Maturing a nanobody against a DUF5071 domain protein from Treponema

The target was a DUF5071 domain-containing protein from Treponema, and the sequence shown may be only one domain of it. The binder was a nanobody, a single antibody domain that usually grips its target through three variable loops, CDR1, CDR2 and CDR3. Nothing here was measured at the bench: the structures and the effects on binding are all computational predictions. Residues are numbered sequentially along each chain.

Target sequence: MSKLQDLSWDKDRKLQEEAITYFSNAENFDFNILIKNAPKKLMANLVEIIANKKVDEQYKSIDGLLYLLQDLSWPGSEKAISLLKTFPKEILLPPLENTLKEASKENDDIWLGNLKMLIKYHSFTKDDFKNIDLIQVLEKAAW

Starting nanobody: EVQLVESGGGLVQAGGSLRLSCVASGIDFSKSALAWYRQPPGNERDWVATIVSTSTLYADSVKGRFTVSRDNAKNTLYLQMNSLEPEDTATYYCWDEFNEIWGQGTLVTVSS

Here is the predicted structure of the unmutated complex.
């Protein structure tokens, strides 16, 4: 099987660890598409790979990390939250605004509520957001 | 329904080149993870290459000789095979990593 399939939770632990090491050293690999489209059985190991990257490389995967906040029971979501909490406001803001728009378009109140938790953790204010329509979206978020 | 159809196999002399195609339907091609495998006569299927978006991975045995690519407008996955060796003789299969669906395969024979 390919290195990608060895990231599955149902593979032998040694194969999973070898695949994690392989992807942790891979350059220019797009983890956002993987997180958004791969089976859930790969998600925990994908987040672990992102966490092993240098911080500036982790920033490239913020869209995927934010995607995982749709359901906090999903594999990797807790580690994704932990990583997102470490990122600077300036780095987090653009992908956060895009994700808020996506969650609002889908009427995903749980996702919006989880994103609002991250907003509160980083102490974002109304003045931080460039799209004023998002303020109304945040007021609709479920808790 | 996901369907993968390979083509482009044939007979080629050692040192030659060949390009395989895999036309996919029933998937969001631009967001897919697609791979090539090969099955030498009397052997198991071996992984050859994978592409996710623009990211590519290769088995050590083909690195530098084979190139995987995709054309999203045509929903087509390609495998460019250069510097072919008799050991490359196999049935080549297209594989969808996320849906876990095989194509029917296309035979490549590399003669001495």
């Amino acid at each position: 099987m390919s290195k990608l399939q060895d990231l599955s939770w149902d593979k032998d632990r040694k194969l999973q660890e070898e695949a994690i090491t392989y992807f942790s050293n891979a350059e220019n690999f797009d983890f956002n598409i993987l997180i958004k489209n791969a089976p859930k059985k790969l998600m925990a190991n994908l987040v672990e790979i992102i966490a092993n990257k240098k911080v500036d490389e982790q920033y490239k995967s913020i869209d995927g990390l934010l995607y995982l906040l749709q359901d906090l029971s999903w594999p990797g979501s807790e580690k994704a939250i932990s990583l997102l909490k470490t990122f600077p406001k300036e780095i987090l803001l653009p992908p956060l605004e895009n994700t808020l728009k996506e969650a609002s378009k889908e009427n995903d109140d749980i996702w919006l509520g989880n994103l609002k938790m991250l907003i509160k953790y980083h102490s974002f204010t109304k003045d931080d957001f460039k799209n004023i329509d998002l303020i109304q979206v945040l007021e609709k978020a479920a808790w | 329904e996901v369907q993968l159809v390979e083509s482009g196999g044939g007979l080629v002399q050692a040192g030659g080149s060949l390009r395989l195609s895999c036309v996919a339907s029933g998937i969001d091609f631009s967001k897919s993870a697609l791979a090539w495998y090969r099955q030498p006569p009397g052997n198991e299927r071996d992984w050859v290459a994978t592409i996710v978006s623009t990211s590519t991975l290769y088995a050590d045995s083909v690195k530098g000789r084979f190139t995987v690519s995709r054309d999203n407008a045509k929903n087509t996955l390609y495998l460019q095979m250069n510097s072919l060796e008799p050991e490359d003789t196999a049935t080549y299969y297209c594989w969808d990593e996320f849906n876990e669906i095989w194509g029917q395969g296309t035979l490549v024979t590399v003669s001495s």

In the starting model, the nanobody sat across helices and loops near the beginning of the target chain. From CDR2, Val52 and Leu57 offered nonpolar side chains to a patch including target Phe23, Phe29, Ile33 and Leu34, while Ser55 hydrogen-bonded to the backbone of target Asn28 and Asp30. From CDR3, Phe98 rested among target Leu34, Asn37, Ala38 and Pro39. Its neighbor Glu97 held target Ser2 and Gln5, and Glu100 formed a salt bridge with target Lys41. Lys31 in CDR1 lay against target Asn37, and the framework residues Tyr37 and Trp47 met target Ser2. Each variant below was compared with the parent sequence, meaning the best design up to that point.

The first variant carried Ser55 to His in CDR2. The serine had hydrogen-bonded to the backbone of target Asn28 and Asp30 and touched target Phe29. The predicted effect was neutral, so the parent sequence stayed. His55 kept the contact with Phe29 but lost both hydrogen bonds, and nearby Leu57 also let go of Phe29. Perhaps the larger aromatic ring made up for the lost polar contacts.

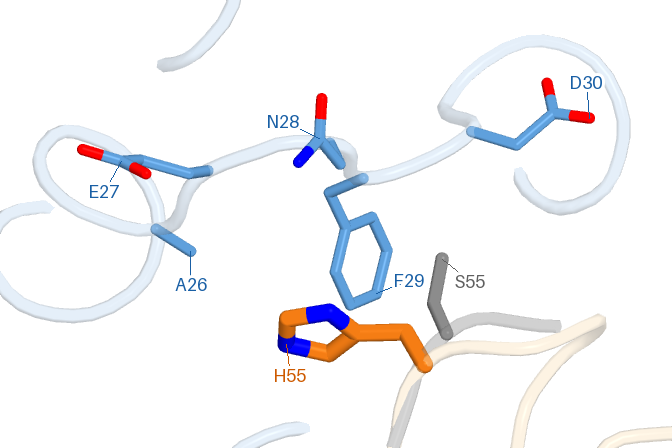
Close-up of Ser55 to His beside target residues Ala26, Glu27, Asn28, Phe29 and Asp30, with the old side chain in gray, the new one in orange and the target in blue. Each close-up shows one of several predicted models, with close polar atoms joined by dashes; only those that persist from model to model count as bonds in the text.

The next variant combined Ser32 to Ala in CDR1 with Thr54 to Ser and Leu57 to Ile in CDR2. Ser32 and Thr54 had no lasting contact with the target, whereas Leu57 lay against target Tyr22, Phe23 and Phe29. The variant was inferior by the score, and the parent sequence was kept. Ile57 no longer reached Tyr22, and the unedited Glu97 lost its hydrogen bond to target Gln5. Those losses fit the result, but the three edits cannot be separated.

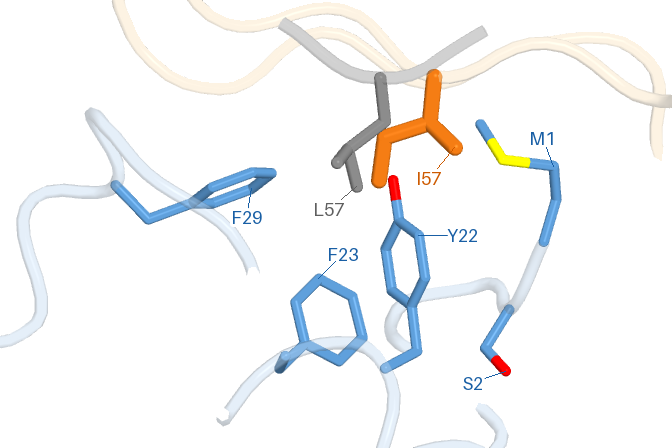
Close-up of Leu57 to Ile near target residues Met1, Ser2, Tyr22, Phe23 and Phe29.

Three edits came together again: Ser55 to Trp, Glu97 to Gln and Glu100 to His. The originals supplied hydrogen bonds to the target's 28–30 loop, hydrogen bonds to target Ser2 and Gln5, and the salt bridge with target Lys41. The modelled interface deteriorated greatly, and the parent sequence remained. No reliable placement on the target was predicted, so there were no new contacts to read. Removing two negative charges near a lysine may have contributed, although the trial does not show which edit mattered most.

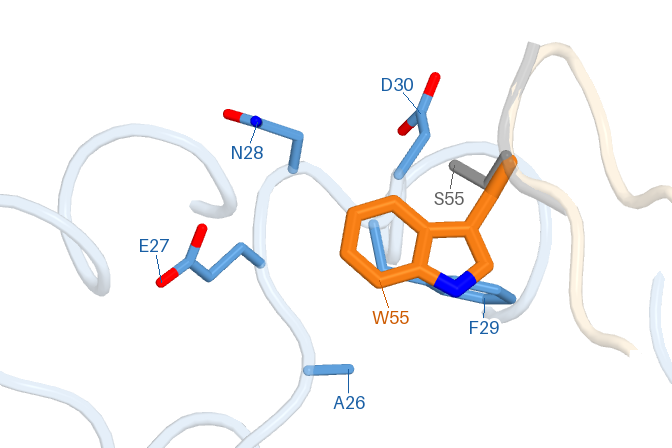
Close-up of Ser55 to Trp, laid onto the earlier design's pose, with target residues Ala26, Glu27, Asn28, Phe29 and Asp30.

Another variant changed one residue in each loop: Lys31 to Tyr, Val52 to Met and Phe98 to Ala. Lys31 had touched target Asn37, Val52 had met target Phe29, Ile33 and Leu34, and Phe98 had covered Leu34, Asn37, Ala38 and Pro39. The predicted effect was strongly negative, leaving the parent sequence in place. The model gave no dependable pose. Shrinking Phe98 to alanine removed a large nonpolar surface, a likely contributor that this trio could not isolate.

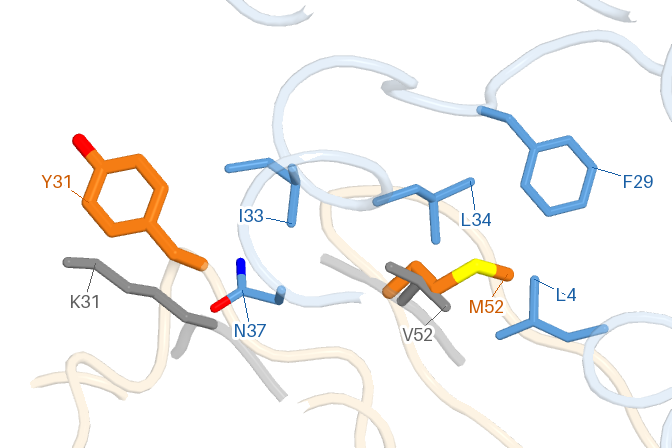
Close-up of Val52 to Met and Lys31 to Tyr near target residues Leu4, Phe29, Ile33, Leu34 and Asn37.

Thr50 to Tyr was then tried alone. Thr50, at the start of CDR2, had only grazed target Ser2. By the score the variant was far inferior, and the parent sequence was retained. The predicted binding arrangement could no longer be trusted. A plausible reason is size: tyrosine is much bulkier than threonine, and this position may have had little room to spare.

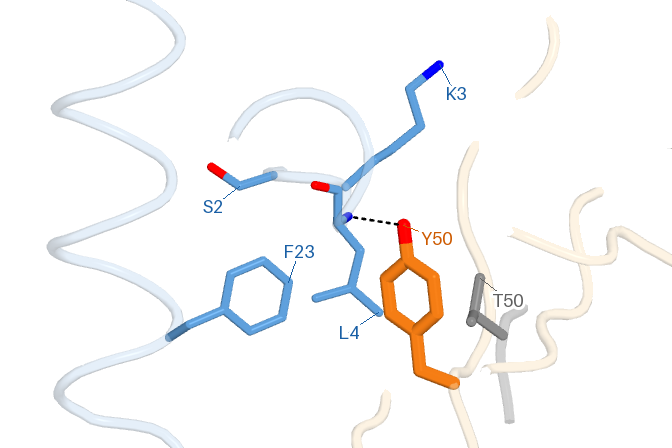
Close-up of Thr50 to Tyr with target residues Ser2, Lys3, Leu4 and Phe23.

A gentler single edit followed, Thr54 to Ser. The threonine had made no stable contact with the target. The score was essentially unchanged, and the parent sequence stayed. Ser54 made no stable contact either, which fits a small change between two small polar residues.

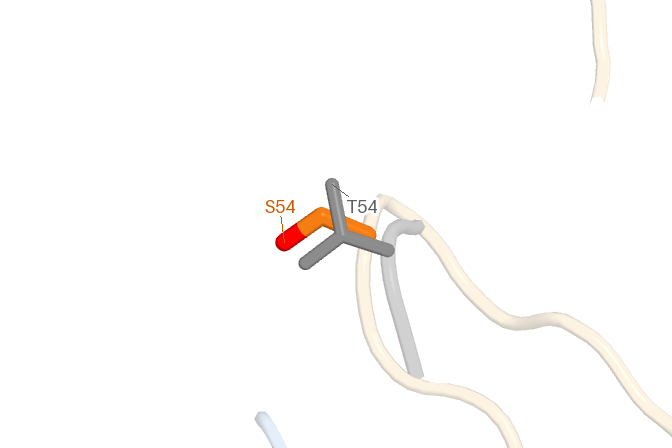
Close-up of Thr54 to Ser, with no target residue near enough to be drawn.

Next came Ser53 to Ala, also in CDR2. Ser53 had made only marginal contact with target Asp30 and Ile33. The modelled interface neither improved nor deteriorated appreciably, so the parent sequence was kept. Ala53 still brushed Ile33. With so little contact at the outset, losing the hydroxyl probably cost little.

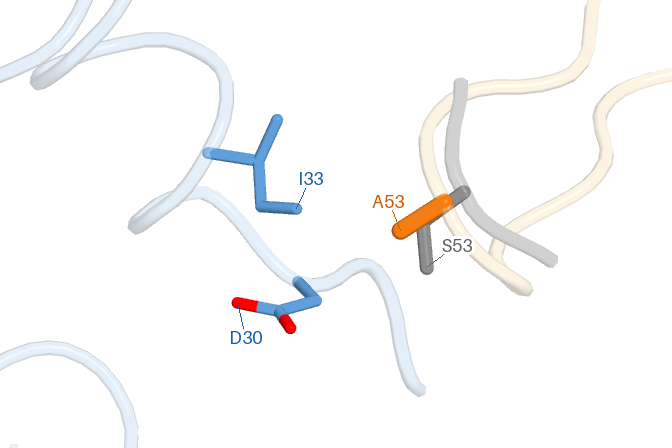
Close-up of Ser53 to Ala with target residues Asp30 and Ile33.

In CDR1, Lys31 to Ser was tested by itself. The lysine had rested against target Asn37. The predicted effect was about nil, and the parent sequence did not change. Ser31 made only faint contact with target Ile33 and Asn37, suggesting that the lysine's longer side chain contributed little here.

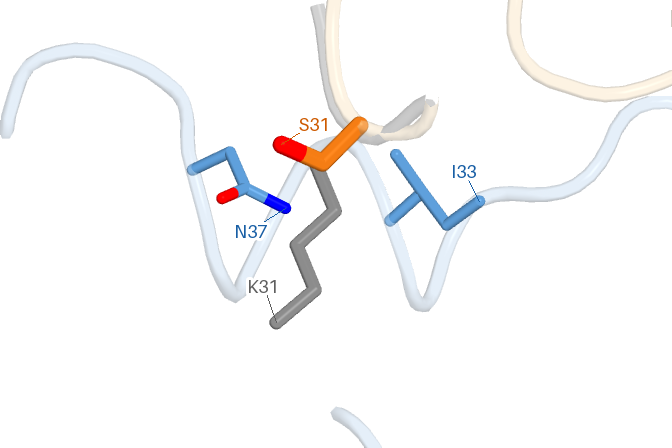
Close-up of Lys31 to Ser with target residues Ile33 and Asn37.

Attention moved to CDR3 with Phe98 to Ile. The phenylalanine had spanned target Leu34, Asn37, Ala38 and Pro39. The variant proved inferior by the score, and the parent sequence held its place. Ile98 kept Asn37 and Ala38 but lost Leu34 and Pro39. Isoleucine is nonpolar too, but it is smaller and lacks the aromatic ring, which probably left the surface less well covered.

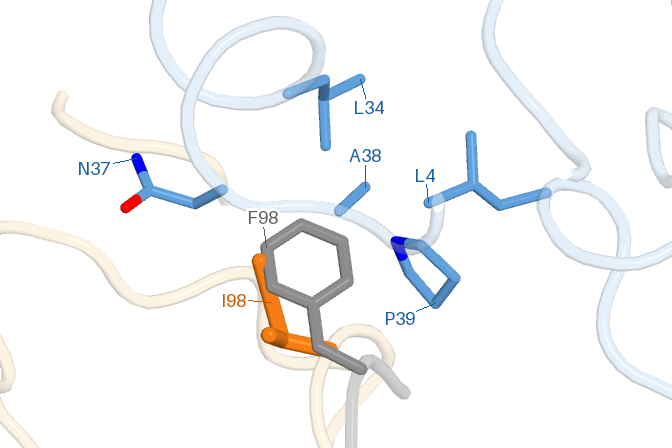
Close-up of Phe98 to Ile near target residues Leu4, Leu34, Asn37, Ala38 and Pro39.

Three CDR2 edits were then combined: Thr54 to Ser, Ser55 to His and Leu57 to Ile. In the parent sequence, Thr54 was free of the target, Ser55 bonded to the backbone of the 28–30 loop, and Leu57 touched target Tyr22, Phe23 and Phe29. This time the modelled interface improved, and the variant became the new parent sequence. His55 now hydrogen-bonded to target Tyr22 and to the backbone of target Glu27, while also lying against Tyr22, Ala26 and Phe29. Ser54 formed a backbone-to-backbone hydrogen bond with target Asn28, Ile57 met Tyr22 and Phe23, and the unedited Ser53 gained contacts with Phe29 and the backbone of Asp30. Histidine can combine polar and aromatic contacts, which suits this mixed surface. Still, the gain belonged to the combination, since neither Ser55 to His nor Thr54 to Ser had helped alone.

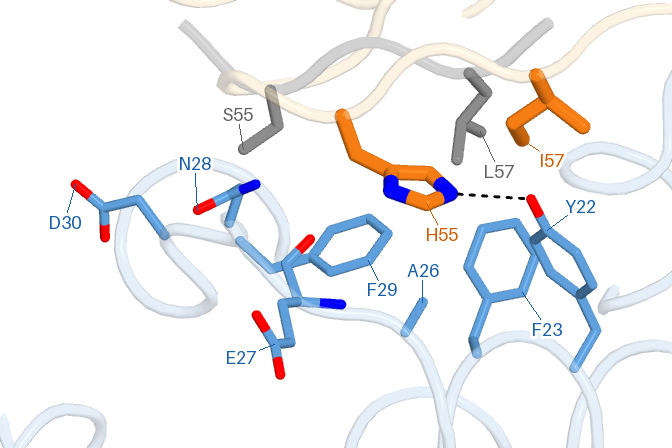
Close-up of Ser55 to His and Leu57 to Ile with target residues Tyr22, Phe23, Ala26, Glu27, Asn28, Phe29 and Asp30.

From this new parent sequence, one variant returned His55 to Ser and added Glu97 to Asp and Phe98 to Leu. His55 had its new contacts with Tyr22 and the neighboring loop, Glu97 held Ser2 and Gln5, and Phe98 covered the Leu34 to Pro39 surface. The predicted effect was severely negative, and the parent sequence was kept. Ser55 recovered its bonds to the backbone of Asn28 and Asp30, but Asp97 lost its side-chain hydrogen bonds to Ser2 and Gln5, and Leu98 reached only Asn37 and Ala38. Shorter or smaller side chains in CDR3 may explain part of the drop, though the edits were not separated.

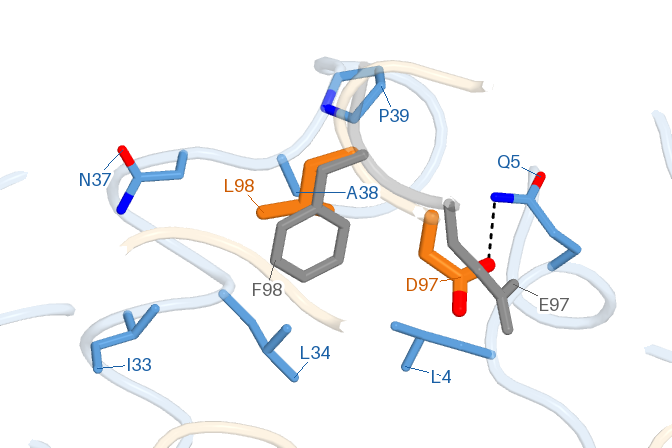
Close-up of Phe98 to Leu and Glu97 to Asp near target residues Leu4, Gln5, Ile33, Leu34, Asn37, Ala38 and Pro39.

Val52 to Ile, Thr56 to Leu and Glu100 to Lys came next as a set. Val52 lay against target Leu4, Phe29 and Leu34, Thr56 skimmed Tyr22, and Glu100 paired with Lys41. The variant was far inferior by the score, so the parent sequence stood. No trustworthy pose emerged. Placing a lysine opposite the target's own Lys41 would swap attraction for repulsion, a probable but unisolated factor.

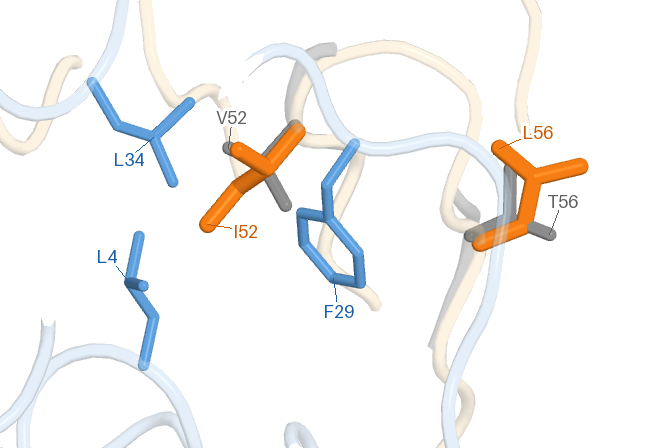
Close-up of Val52 to Ile and Thr56 to Leu, laid onto the earlier design's pose, with target residues Leu4, Phe29 and Leu34.

Another set joined Ser53 to Asp, Ile57 to Leu and Glu100 to Trp. Ser53 now hydrogen-bonded to the backbone of target Asn28 and Asp30 and touched Phe29, Ile57 lay on Tyr22 and Phe23, and Glu100 kept its salt bridge. The modelled interface deteriorated sharply, and the parent sequence was retained. Again, the prediction settled on no convincing placement. Tryptophan cannot replace glutamate's charge beside Lys41, and Asp53 would have brought a negative charge close to target Asp30; either could have contributed.

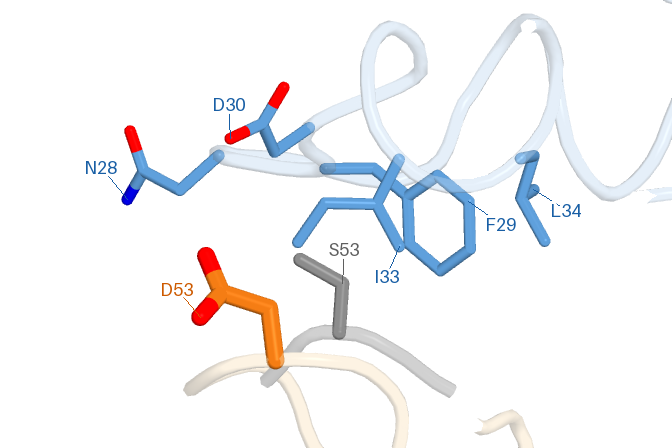
Close-up of Ser53 to Asp with target residues Asn28, Phe29, Asp30, Ile33 and Leu34.

Ser53 to Ala was repeated in the new parent sequence, where the serine now had hydrogen bonds and a contact with Phe29 to lose. The variant was inferior by the score, and the parent sequence remained. Ala53 touched only Asp30, and nearby bonds from Ser54 to Asn28 and from His55 to the backbone of Glu27 disappeared. Alanine cannot form the side-chain hydrogen bonds that serine made, which probably explains why an edit that was neutral earlier now carried a cost.

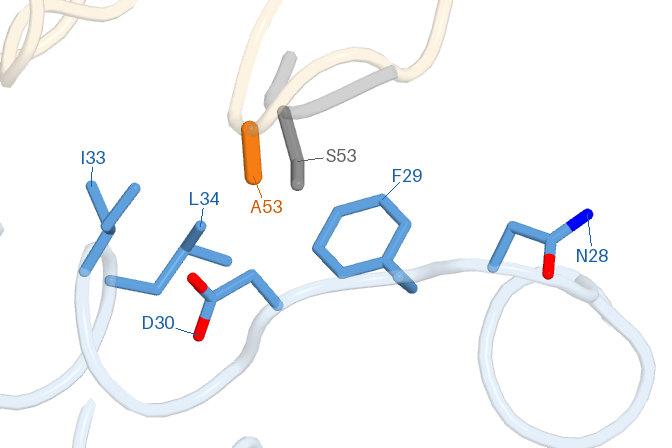
Close-up of Ser53 to Ala in the improved design, with target residues Asn28, Phe29, Asp30, Ile33 and Leu34.

Phe98 to Tyr kept an aromatic ring in CDR3, where phenylalanine had covered target Leu34, Asn37, Ala38 and Pro39. No meaningful change in the score resulted, and the parent sequence stayed. Tyr98 retained all of those contacts except Leu34. The preserved ring and similar size probably account for the tolerance.

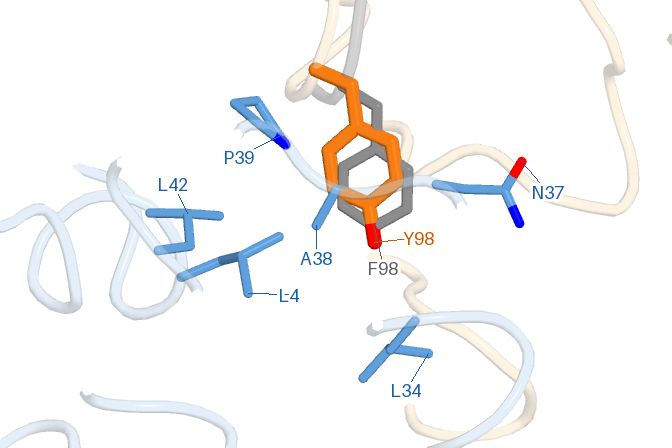
Close-up of Phe98 to Tyr near target residues Leu4, Leu34, Asn37, Ala38, Pro39 and Leu42.

Phe98 to Ile was then revisited in the improved parent sequence, with the same four target residues at stake. The predicted effect was strongly negative, and the edit was not carried forward. This time the pose itself became unreliable. The loss of aromatic surface again offers a reasonable explanation, although the contacts do not show why the penalty was larger than before.

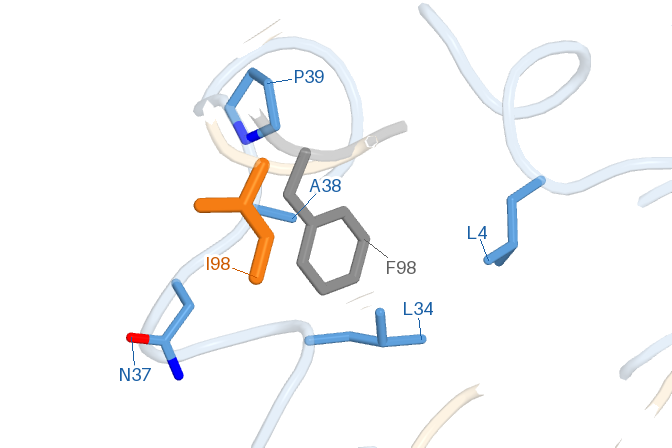
Close-up of Phe98 to Ile in the improved design, with target residues Leu4, Leu34, Asn37, Ala38 and Pro39.

Asn99 to Lys changed the residue beside Phe98. Asn99 had no lasting contact with the target. The modelled interface improved, and this variant became the parent sequence. Lys99 made no lasting contact either, so the contacts do not explain the gain.

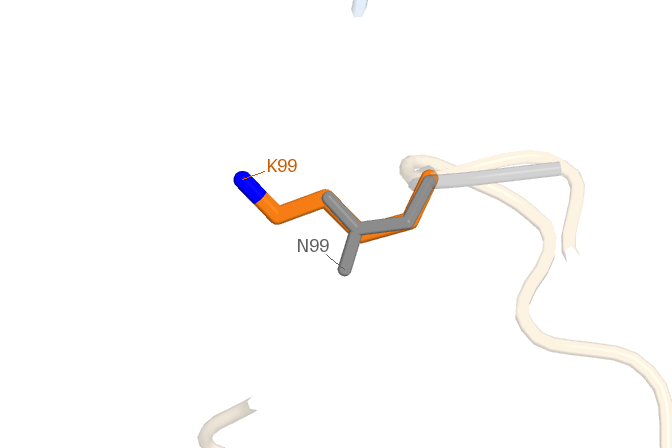
Close-up of Asn99 to Lys, with no target residue near enough to be drawn.

The last variant made Phe98 to Ser. In the updated parent sequence, Phe98 touched target Leu42 as well as Leu34, Asn37, Ala38 and Pro39. The variant was far inferior by the score, and the parent sequence was kept. No dependable pose was found. Serine is small and polar, poorly matched to a largely nonpolar surface.

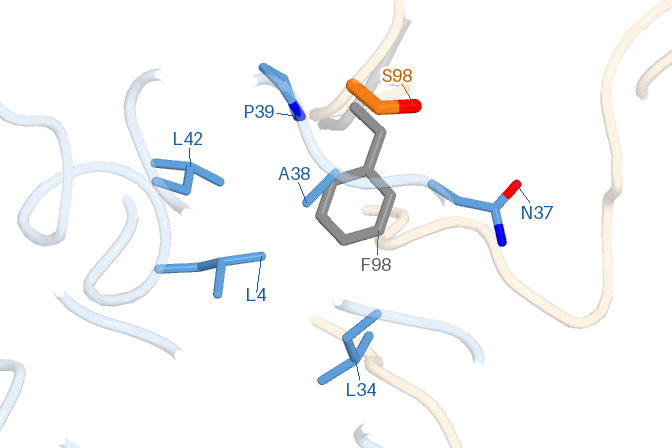
Close-up of Phe98 to Ser, laid onto the earlier design's pose, with target residues Leu4, Leu34, Asn37, Ala38, Pro39 and Leu42.

The best design therefore carried four edits relative to the start: Thr54 to Ser, Ser55 to His, Leu57 to Ile and Asn99 to Lys. It was predicted to be far superior to the starting nanobody, with a confidently modelled interface.

Final nanobody: EVQLVESGGGLVQAGGSLRLSCVASGIDFSKSALAWYRQPPGNERDWVATIVSSHTIYADSVKGRFTVSRDNAKNTLYLQMNSLEPEDTATYYCWDEFKEIWGQGTLVTVSS

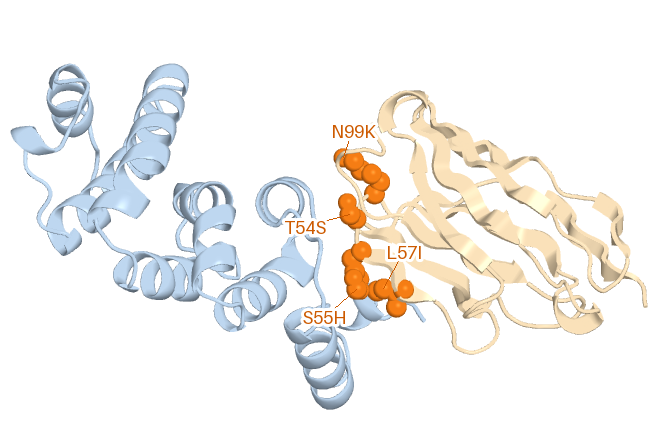
The whole final complex, with the target in pale blue, the nanobody in pale orange and the side chains that differ from the start shown as orange spheres.

What does this target want from a binder? The clearest lesson lies at position 98, where the predictions favor a large aromatic side chain against target Leu34, Asn37, Ala38 and Pro39. Phenylalanine and tyrosine scored alike, while isoleucine and serine were inferior when tested alone. Alanine and leucine also appeared in failed variants, but with other edits.

In CDR2, the predictions favor Ser54, His55 and Ile57 as a group against target Tyr22, Phe23 and the 26–30 loop. Their separate contributions remain uncertain. Ser53 is best kept in that setting, where its hydrogen bonds appear to matter; in the starting design, alanine was tolerated. Position 50 favors threonine over bulky tyrosine. Val52 provides a modest nonpolar contact, but its replacements were tested only alongside other edits.

Glutamate at position 97 suits target Ser2 and Gln5, and glutamate at position 100 suits the positive charge of Lys41. Both are sensible to keep, and a positive charge at 100 is sensible to avoid, though no single edit proved either point. Position 31 looks more permissive, since serine matched lysine in the starting design. Lysine at 99 is favored for reasons the contacts do not reveal. The broader lesson is to preserve the aromatic anchor and the charge pairing, fit CDR2 to its mixed polar and aromatic surface, and retest edits when their surroundings change.